# Designing a nanobody against YhcF

The target is YhcF, a GntR-family DNA-binding transcriptional regulator from Bacillales.

Target sequence: MLNFYELKLNNKDPVYLQAVLYVKRQILLRNAVSGDKLPSRREVAAQLSINPNTVQKAFKLMEDEGFVRTSSTLGSVIYVDDVIFRAIEEELTRELVQSFVDSAKEIRLSFKTVVELISEHWE

Starting nanobody, numbered sequentially: EVQLVESGGGLVQPGGSLTLSCAASGFTVSRSIMAWYRQAPGKKRELVAYIVSEKLILYMKSVKGRFTISRDNAKNSVYLQMNSLRAEDTAVYYCAARPFFEPDYYWGQGTLVTVSS

Structure prediction before any mutation:
Amino acid sequence: MLNFYELKLNNKDPVYLQAVLYVKRQILLRNAVSGDKLPSRREVAAQLSINPNTVQKAFKLMEDEGFVRTSSTLGSVIYVDDVIFRAIEEELTRELVQSFVDSAKEIRLSFKTVVELISEHWE
Amino acid sequence: EVQLVESGGGLVQPGGSLTLSCAASGFTVSRSIMAWYRQAPGKKRELVAYIVSEKLILYMKSVKGRFTISRDNAKNSVYLQMNSLRAEDTAVYYCAARPFFEPDYYWGQGTLVTVSS
């Protein structure tokens, strides 16, 4: 069962989006796989010390994005095949790169300089 | 009854643009994986793009930057904007859908795109 104890919430981003991103990262890292259960909404709220309504909003978003299935008999379960996995990987990779590129352009780094810096810091 | 109806195919010159449409009925596009595939003569059907949500989108390498998949949930429709078309983009284009948590895809009948001088 996936847990939320390792998620450290920040004050910048909406809490429900941070919870969704956490689940996506756990899927990408293969710490959560298809068939794994999420804790109940009440349990997640306790683990994160947040309002249950915020957890409901996160679960709704994950259901709408097609990687969490909820039923009365099984609760909320991760449902990820190769298509969904690749889509999550593309989203998280794109957001990471776009945020970096936007920040680099803000201080007017050239493409050549960016590539050199990445090479220097990768190791 | 599930139906996917493609439209917008036709003859276009290299460098031109086309917009393909896929009208869906019998299911909700916002709760489905929606995709465009294509099949050129003598080749296997290949994925072009798919969309799961506004954030979960994937393109094949050869069309990235030229094609854009999108959806309109109010019209229950999916689109493929094709720009900078090349001869190798000539194919029958198929709309495909997999409603969430189902094992199988539904397919349209396809629309022909011909890129020729």

All structures and outcomes here are computed predictions, plausible but unmeasured.

## Step 1

Q: Binder Ser53 touches target Glu65, binder Ile57 grazes target Glu90 and Arg94, and binder Arg98 forms a salt bridge with target Asp81. Would glutamine, histidine and lysine in their respective places change predicted binding?

A: Yes, predicted binding is far weaker, so the starting design stays. No reliable binding position emerges, and no single substitution can be blamed.

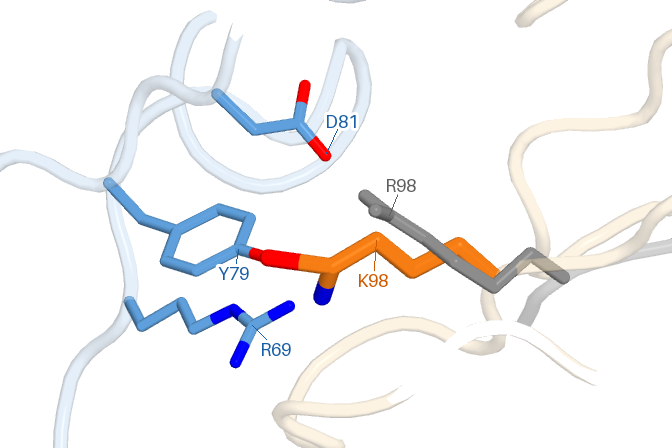
Lysine (orange) in place of Arg98 (gray), with target Arg69, Tyr79 and Asp81 (blue). Throughout, dashed lines are the polar contacts of just the one model drawn; the text goes by what most predictions agree on, which may be fewer bonds.

## Step 2

Q: Binder Phe101, in CDR3, lies against target Gly66, Val68, Arg69 and Tyr79. How does leucine in its place affect recognition?

A: Predicted recognition suffers, and phenylalanine stays. The binder's placement is uncertain; leucine may cover this patch less well than a flat ring.

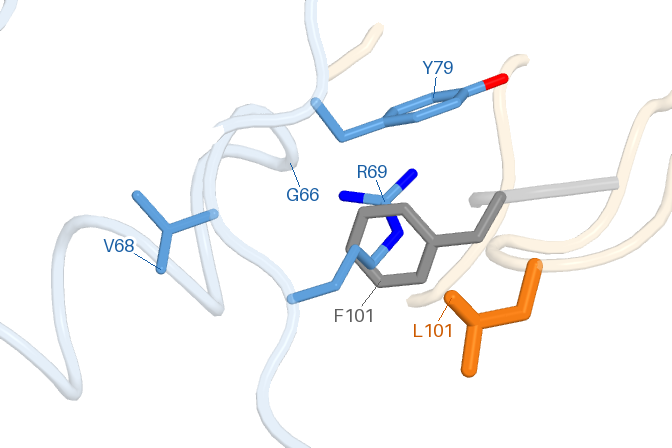
Leucine in place of Phe101, with target Gly66, Val68, Arg69 and Tyr79.

## Step 3

Q: Binder Leu56, in CDR2, contacts target Ala87, Ile88 and Glu91. Is weaker binding predicted with isoleucine in its place?

A: No, comparable binding is predicted, and leucine stays. Isoleucine trades target Ile88 for Glu65, apparently an even exchange between similar hydrophobic side chains.

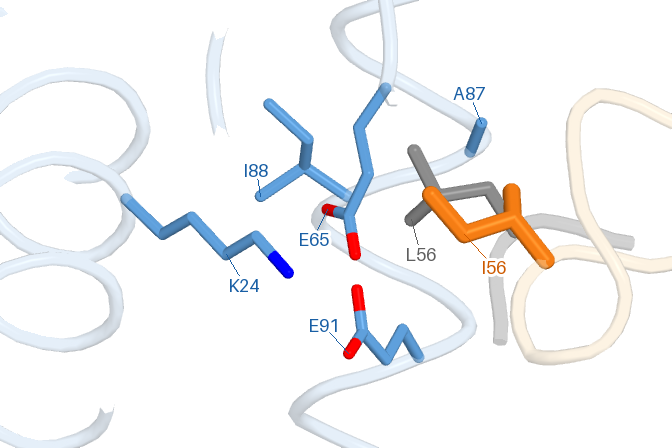
Isoleucine in place of Leu56, with target Glu65, Ala87, Ile88 and Glu91.

## Step 4

Q: Which way does computed affinity move with glutamine in place of Phe101, which covers target Gly66, Val68, Arg69 and Tyr79?

A: Downward, by prediction, so phenylalanine remains. No dependable complex emerges. A flexible, polar amide probably replaces the ring's packing poorly.

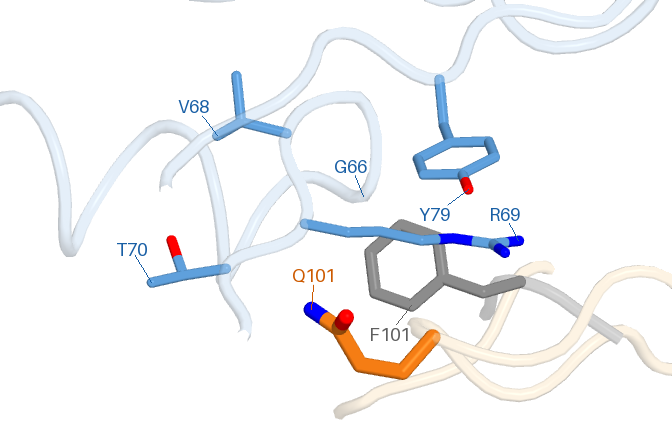
Glutamine in place of Phe101, with target Gly66, Val68, Arg69 and Tyr79.

## Step 5

Q: Binder Arg31 pairs with target Asp64, binder Ile33 touches target Val83 and Ile84, and binder Phe100 meets target Glu65 and Gly66. Are asparagine, leucine and serine in their respective places expected to raise or lower affinity?

A: A large loss is predicted, and none is kept. The binder has no convincing placement. Losing the salt bridge, the ring or both could be responsible.

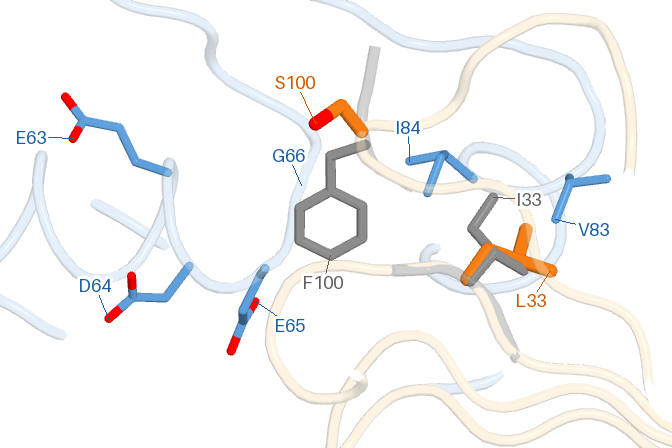
Serine in place of Phe100 and leucine in place of Ile33, overlaid on the earlier pose, with target Glu65, Gly66, Val83 and Ile84.

## Step 6

Q: Binder Leu58, in CDR2, rests on target Arg86 and Glu90. Would alanine in its place alter modelled binding?

A: No, predicted binding is essentially unchanged, and leucine stays. Alanine retains only target Glu90, while binder Tyr50 gains contact with target Ala87, perhaps compensating.

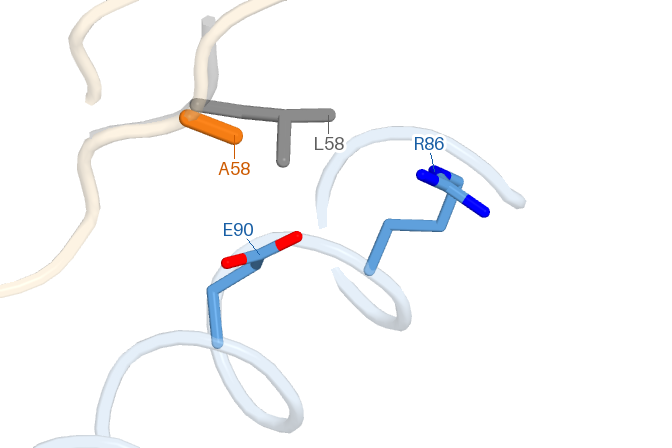
Alanine in place of Leu58, with target Arg86 and Glu90.

## Step 7

Q: Binder Glu102, in CDR3, only brushes target Tyr79. What does tyrosine in its place do to recognition?

A: Modelled recognition suffers, so glutamate stays. The complex is uncertain, and the faint original contact does not explain the loss.

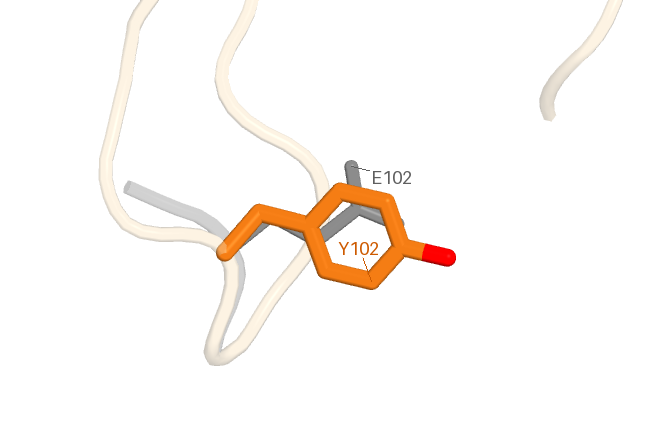
Tyrosine in place of Glu102, with no target residue close enough to draw.

## Step 8

Q: Binder Lys55, in CDR2, touches target Glu91, pairs with Glu95 and hydrogen-bonds through its backbone to Arg94. Is weaker binding expected with arginine in its place?

A: No, better binding is expected, and this becomes the best design so far. Arginine forms salt bridges with target Glu65 and Glu91. Its broad charged group may span these acids well enough to outweigh repulsion from nearby target Lys24.

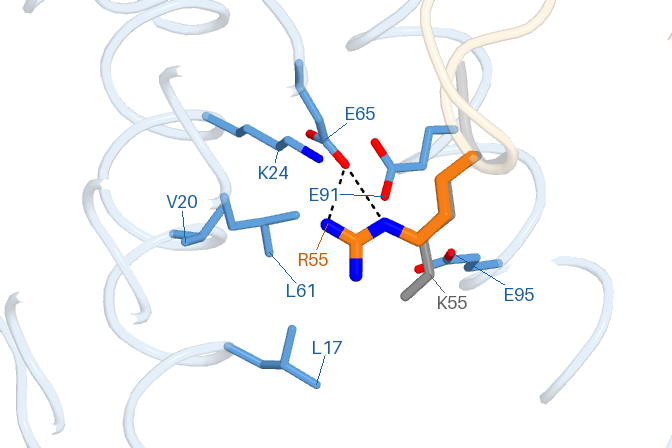
Arginine in place of Lys55, with target Lys24, Glu65, Glu91 and Glu95.

## Step 9

Q: Binder Phe100, in CDR3, lies over target Glu65 and Gly66. Where does modelled affinity go with glycine in its place?

A: Predicted affinity falls far below that of the best design so far, so phenylalanine stays. No reliable placement emerges. Glycine removes the ring's packing and may also loosen the loop.

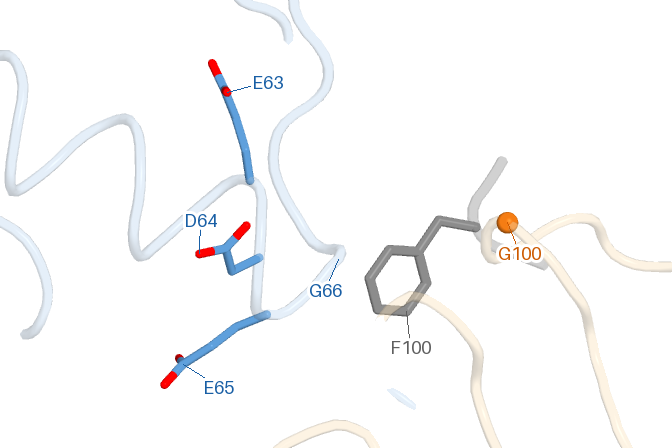
Glycine in place of Phe100, with target Glu63 through Gly66.

## Step 10

Q: Binder Ile33 contacts target Val83 and Ile84, binder Ser53 touches target Glu65, and binder Leu58 meets target Arg86 and Glu90. With valine, alanine and tyrosine in their respective places, is affinity expected to rise or fall?

A: A gain is predicted, and all three carry forward. Valine keeps target Val83, alanine Glu65 and tyrosine Arg86, while binder Arg55 adds packing against target Glu91. The fit may be snugger, but these contacts single out no cause.

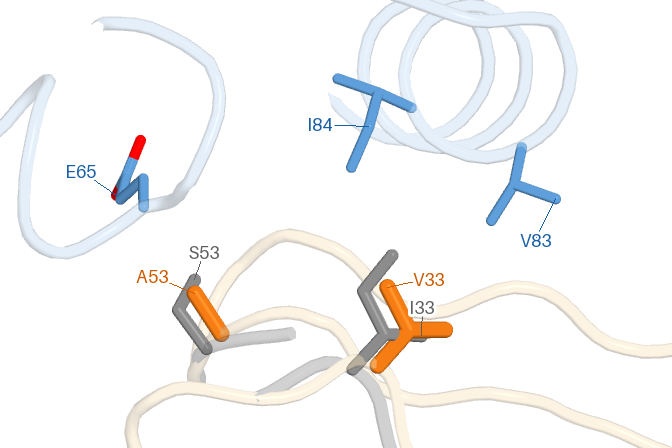
Valine in place of Ile33 and alanine in place of Ser53, with target Glu65, Val83 and Ile84.

## Step 11

Q: Binder Leu56 touches target Glu65, Ala87, Ile88 and Glu91; binder Ile57 grazes target Ala87 and Glu90; binder Phe101 covers target Gly66, Val68, Arg69 and Tyr79. Would alanine, threonine and tyrosine in their respective places change computed binding?

A: Yes, predicted binding is much weaker, and none is kept. The binder's position is unresolved. Reduced hydrophobic bulk in CDR2 or the ring's added hydroxyl could contribute.

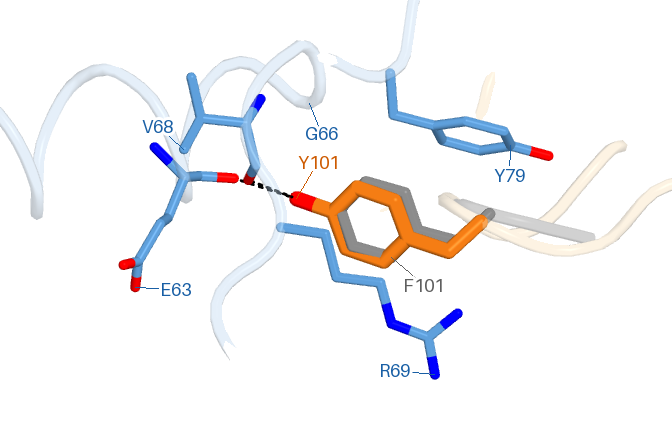
Tyrosine in place of Phe101, with target Gly66, Val68, Arg69 and Tyr79.

## Step 12

Q: How does recognition respond to aspartate in place of Glu102, which scarcely reaches target Tyr79?

A: Predicted recognition suffers greatly, so glutamate stays. Aspartate keeps the charge but makes no steady target contact. Contacts do not explain so large a loss; the loop's shape may matter.

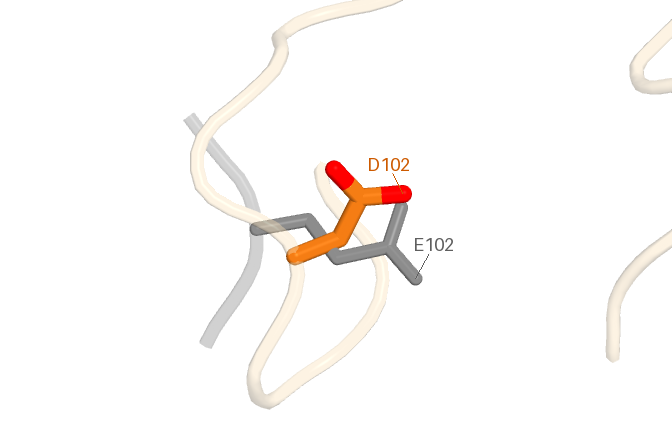
Aspartate in place of Glu102, with no target residue close enough to draw.

## Step 13

Q: Binder Phe101 sits on target Gly66, Val68, Arg69 and Tyr79. Is weaker binding predicted with tyrosine in its place as the sole substitution?

A: Yes, far weaker binding is predicted, and phenylalanine stays. Tyrosine hydrogen-bonds to the backbone of target Val68 and keeps Arg69 and Tyr79, but loses packing against Gly66 and Val68. Binder Arg55 also loses its packing against target Glu91. Accommodating the hydroxyl probably costs more than the hydrogen bond returns.

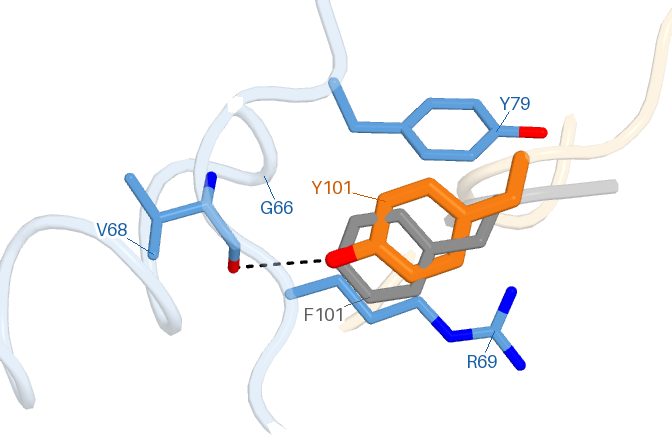
Tyrosine in place of Phe101, with target Gly66, Val68, Arg69 and Tyr79.

## Step 14

Q: Binder Val33, in CDR1, touches target Val83. Which way does computed affinity move with isoleucine back in its place?

A: Predicted affinity stays about level, and valine remains. Isoleucine regains target Ile84 without evident benefit, suggesting that the gain in step 10 comes from binder Ala53, Tyr58 or both.

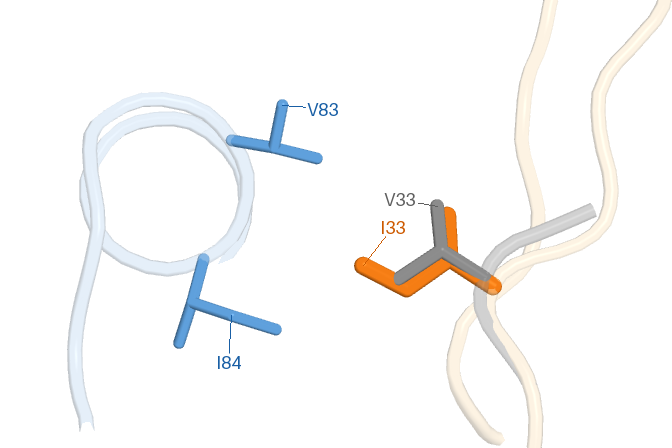
Isoleucine in place of Val33, with target Val83 and Ile84.

## Step 15

Q: Binder Phe100 contacts target Glu65 and Gly66. Is the design expected to gain or lose affinity with leucine in its place?

A: It is predicted to lose a great deal, so phenylalanine stays. Leucine holds only target Gly66, and binder Leu56 loses target Glu91. New contacts from binder Tyr50 and Val52 apparently cannot replace the ring's broad face.

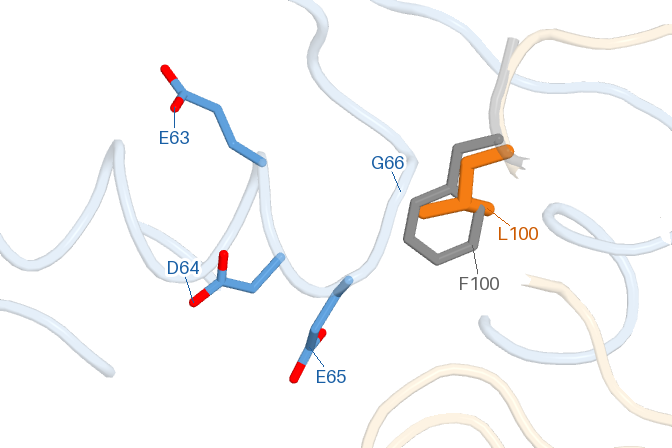
Leucine in place of Phe100, with target Glu63 through Gly66.

## Step 16

Q: Would predicted binding differ with glycine in place of Phe101, which spans target Gly66, Val68, Arg69 and Tyr79?

A: Yes, computed binding is far weaker, and phenylalanine remains. No trustworthy complex emerges, probably because glycine leaves this patch uncovered.

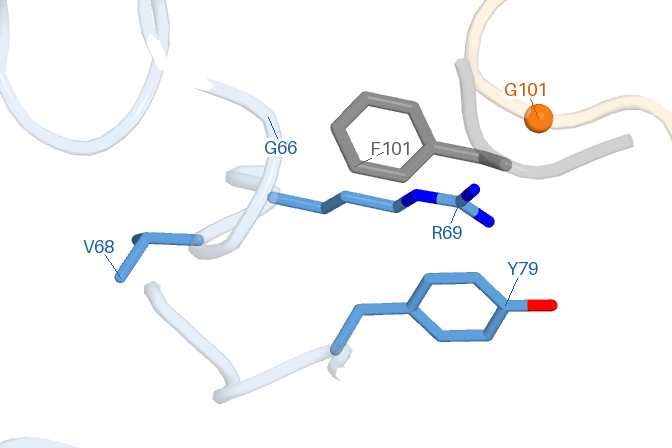
Glycine in place of Phe101, with target Gly66, Val68, Arg69 and Tyr79.

## Step 17

Q: Binder Leu56 sits among target Glu65, Ala87, Ile88 and Glu91. How does methionine in its place affect recognition?

A: Predicted recognition improves greatly, making this the best design so far. Methionine keeps target Glu65, Ala87 and Ile88 but gives up Glu91. Contacts alone do not explain the gain; an unbranched, flexible chain may settle more easily between these helical residues.

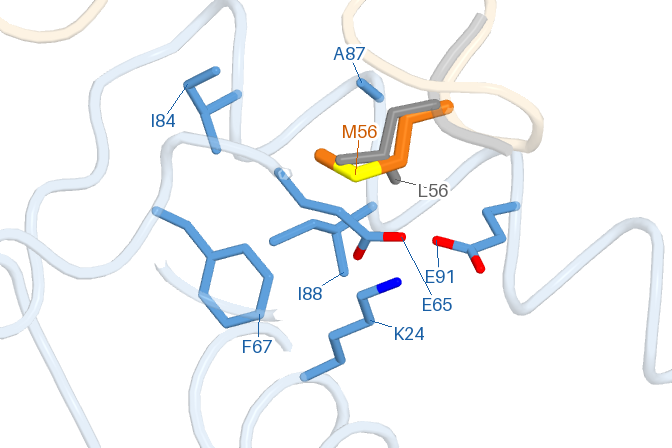
Methionine in place of Leu56, with target Glu65, Phe67, Ala87, Ile88 and Glu91.

## Step 18

Q: Binder Tyr105, in CDR3, skims target Val83. Is weaker binding expected with isoleucine in its place?

A: No, comparable binding is expected, and tyrosine stays. Isoleucine makes no lasting target contact, suggesting that this position is peripheral.

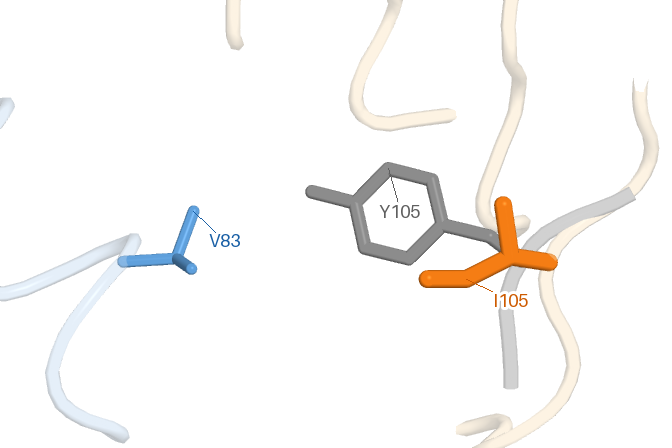
Isoleucine in place of Tyr105, with target Val83.

## What the predictions favor

The overall best design comes from step 17 and is predicted to bind far better than the start. Its substitutions are Val33, Ala53, Arg55, Met56 and Tyr58.

Final sequence: EVQLVESGGGLVQPGGSLTLSCAASGFTVSRSVMAWYRQAPGKKRELVAYIVAERMIYYMKSVKGRFTISRDNAKNSVYLQMNSLRAEDTAVYYCAARPFFEPDYYWGQGTLVTVSS

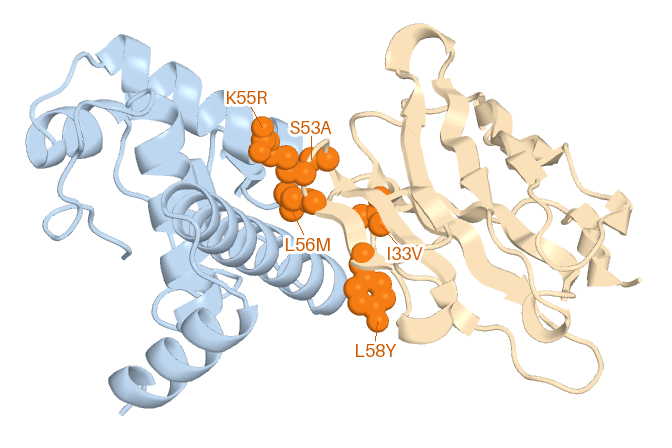
The final complex, with the target pale blue, the binder pale orange and the substituted side chains as orange spheres.

In CDR3, the predictions favor phenylalanine at both 100 and 101, covering the target's Gly66 loop and the neighboring helix and strands. In CDR2, they favor flexible, hydrophobic methionine at 56, against target Glu65, Ala87 and Ile88, and arginine at 55, among the target's glutamates. That arginine's partners vary: in the final complex its salt bridge is with target Glu95.

Binder Arg31, Lys64 and Arg98 pair with target Asp64, Glu90 and Asp81 respectively, and binder Tyr50 hydrogen-bonds to the backbone of target Val83. Positive charges thus appear to suit this acidic surface, although none of these residues is tested alone. Binder positions 33, 58 and 105 tolerate some variation.

The predictions argue against replacing either phenylalanine, even with tyrosine at 101, and against tyrosine or aspartate in place of Glu102, however little that binder residue touches the target.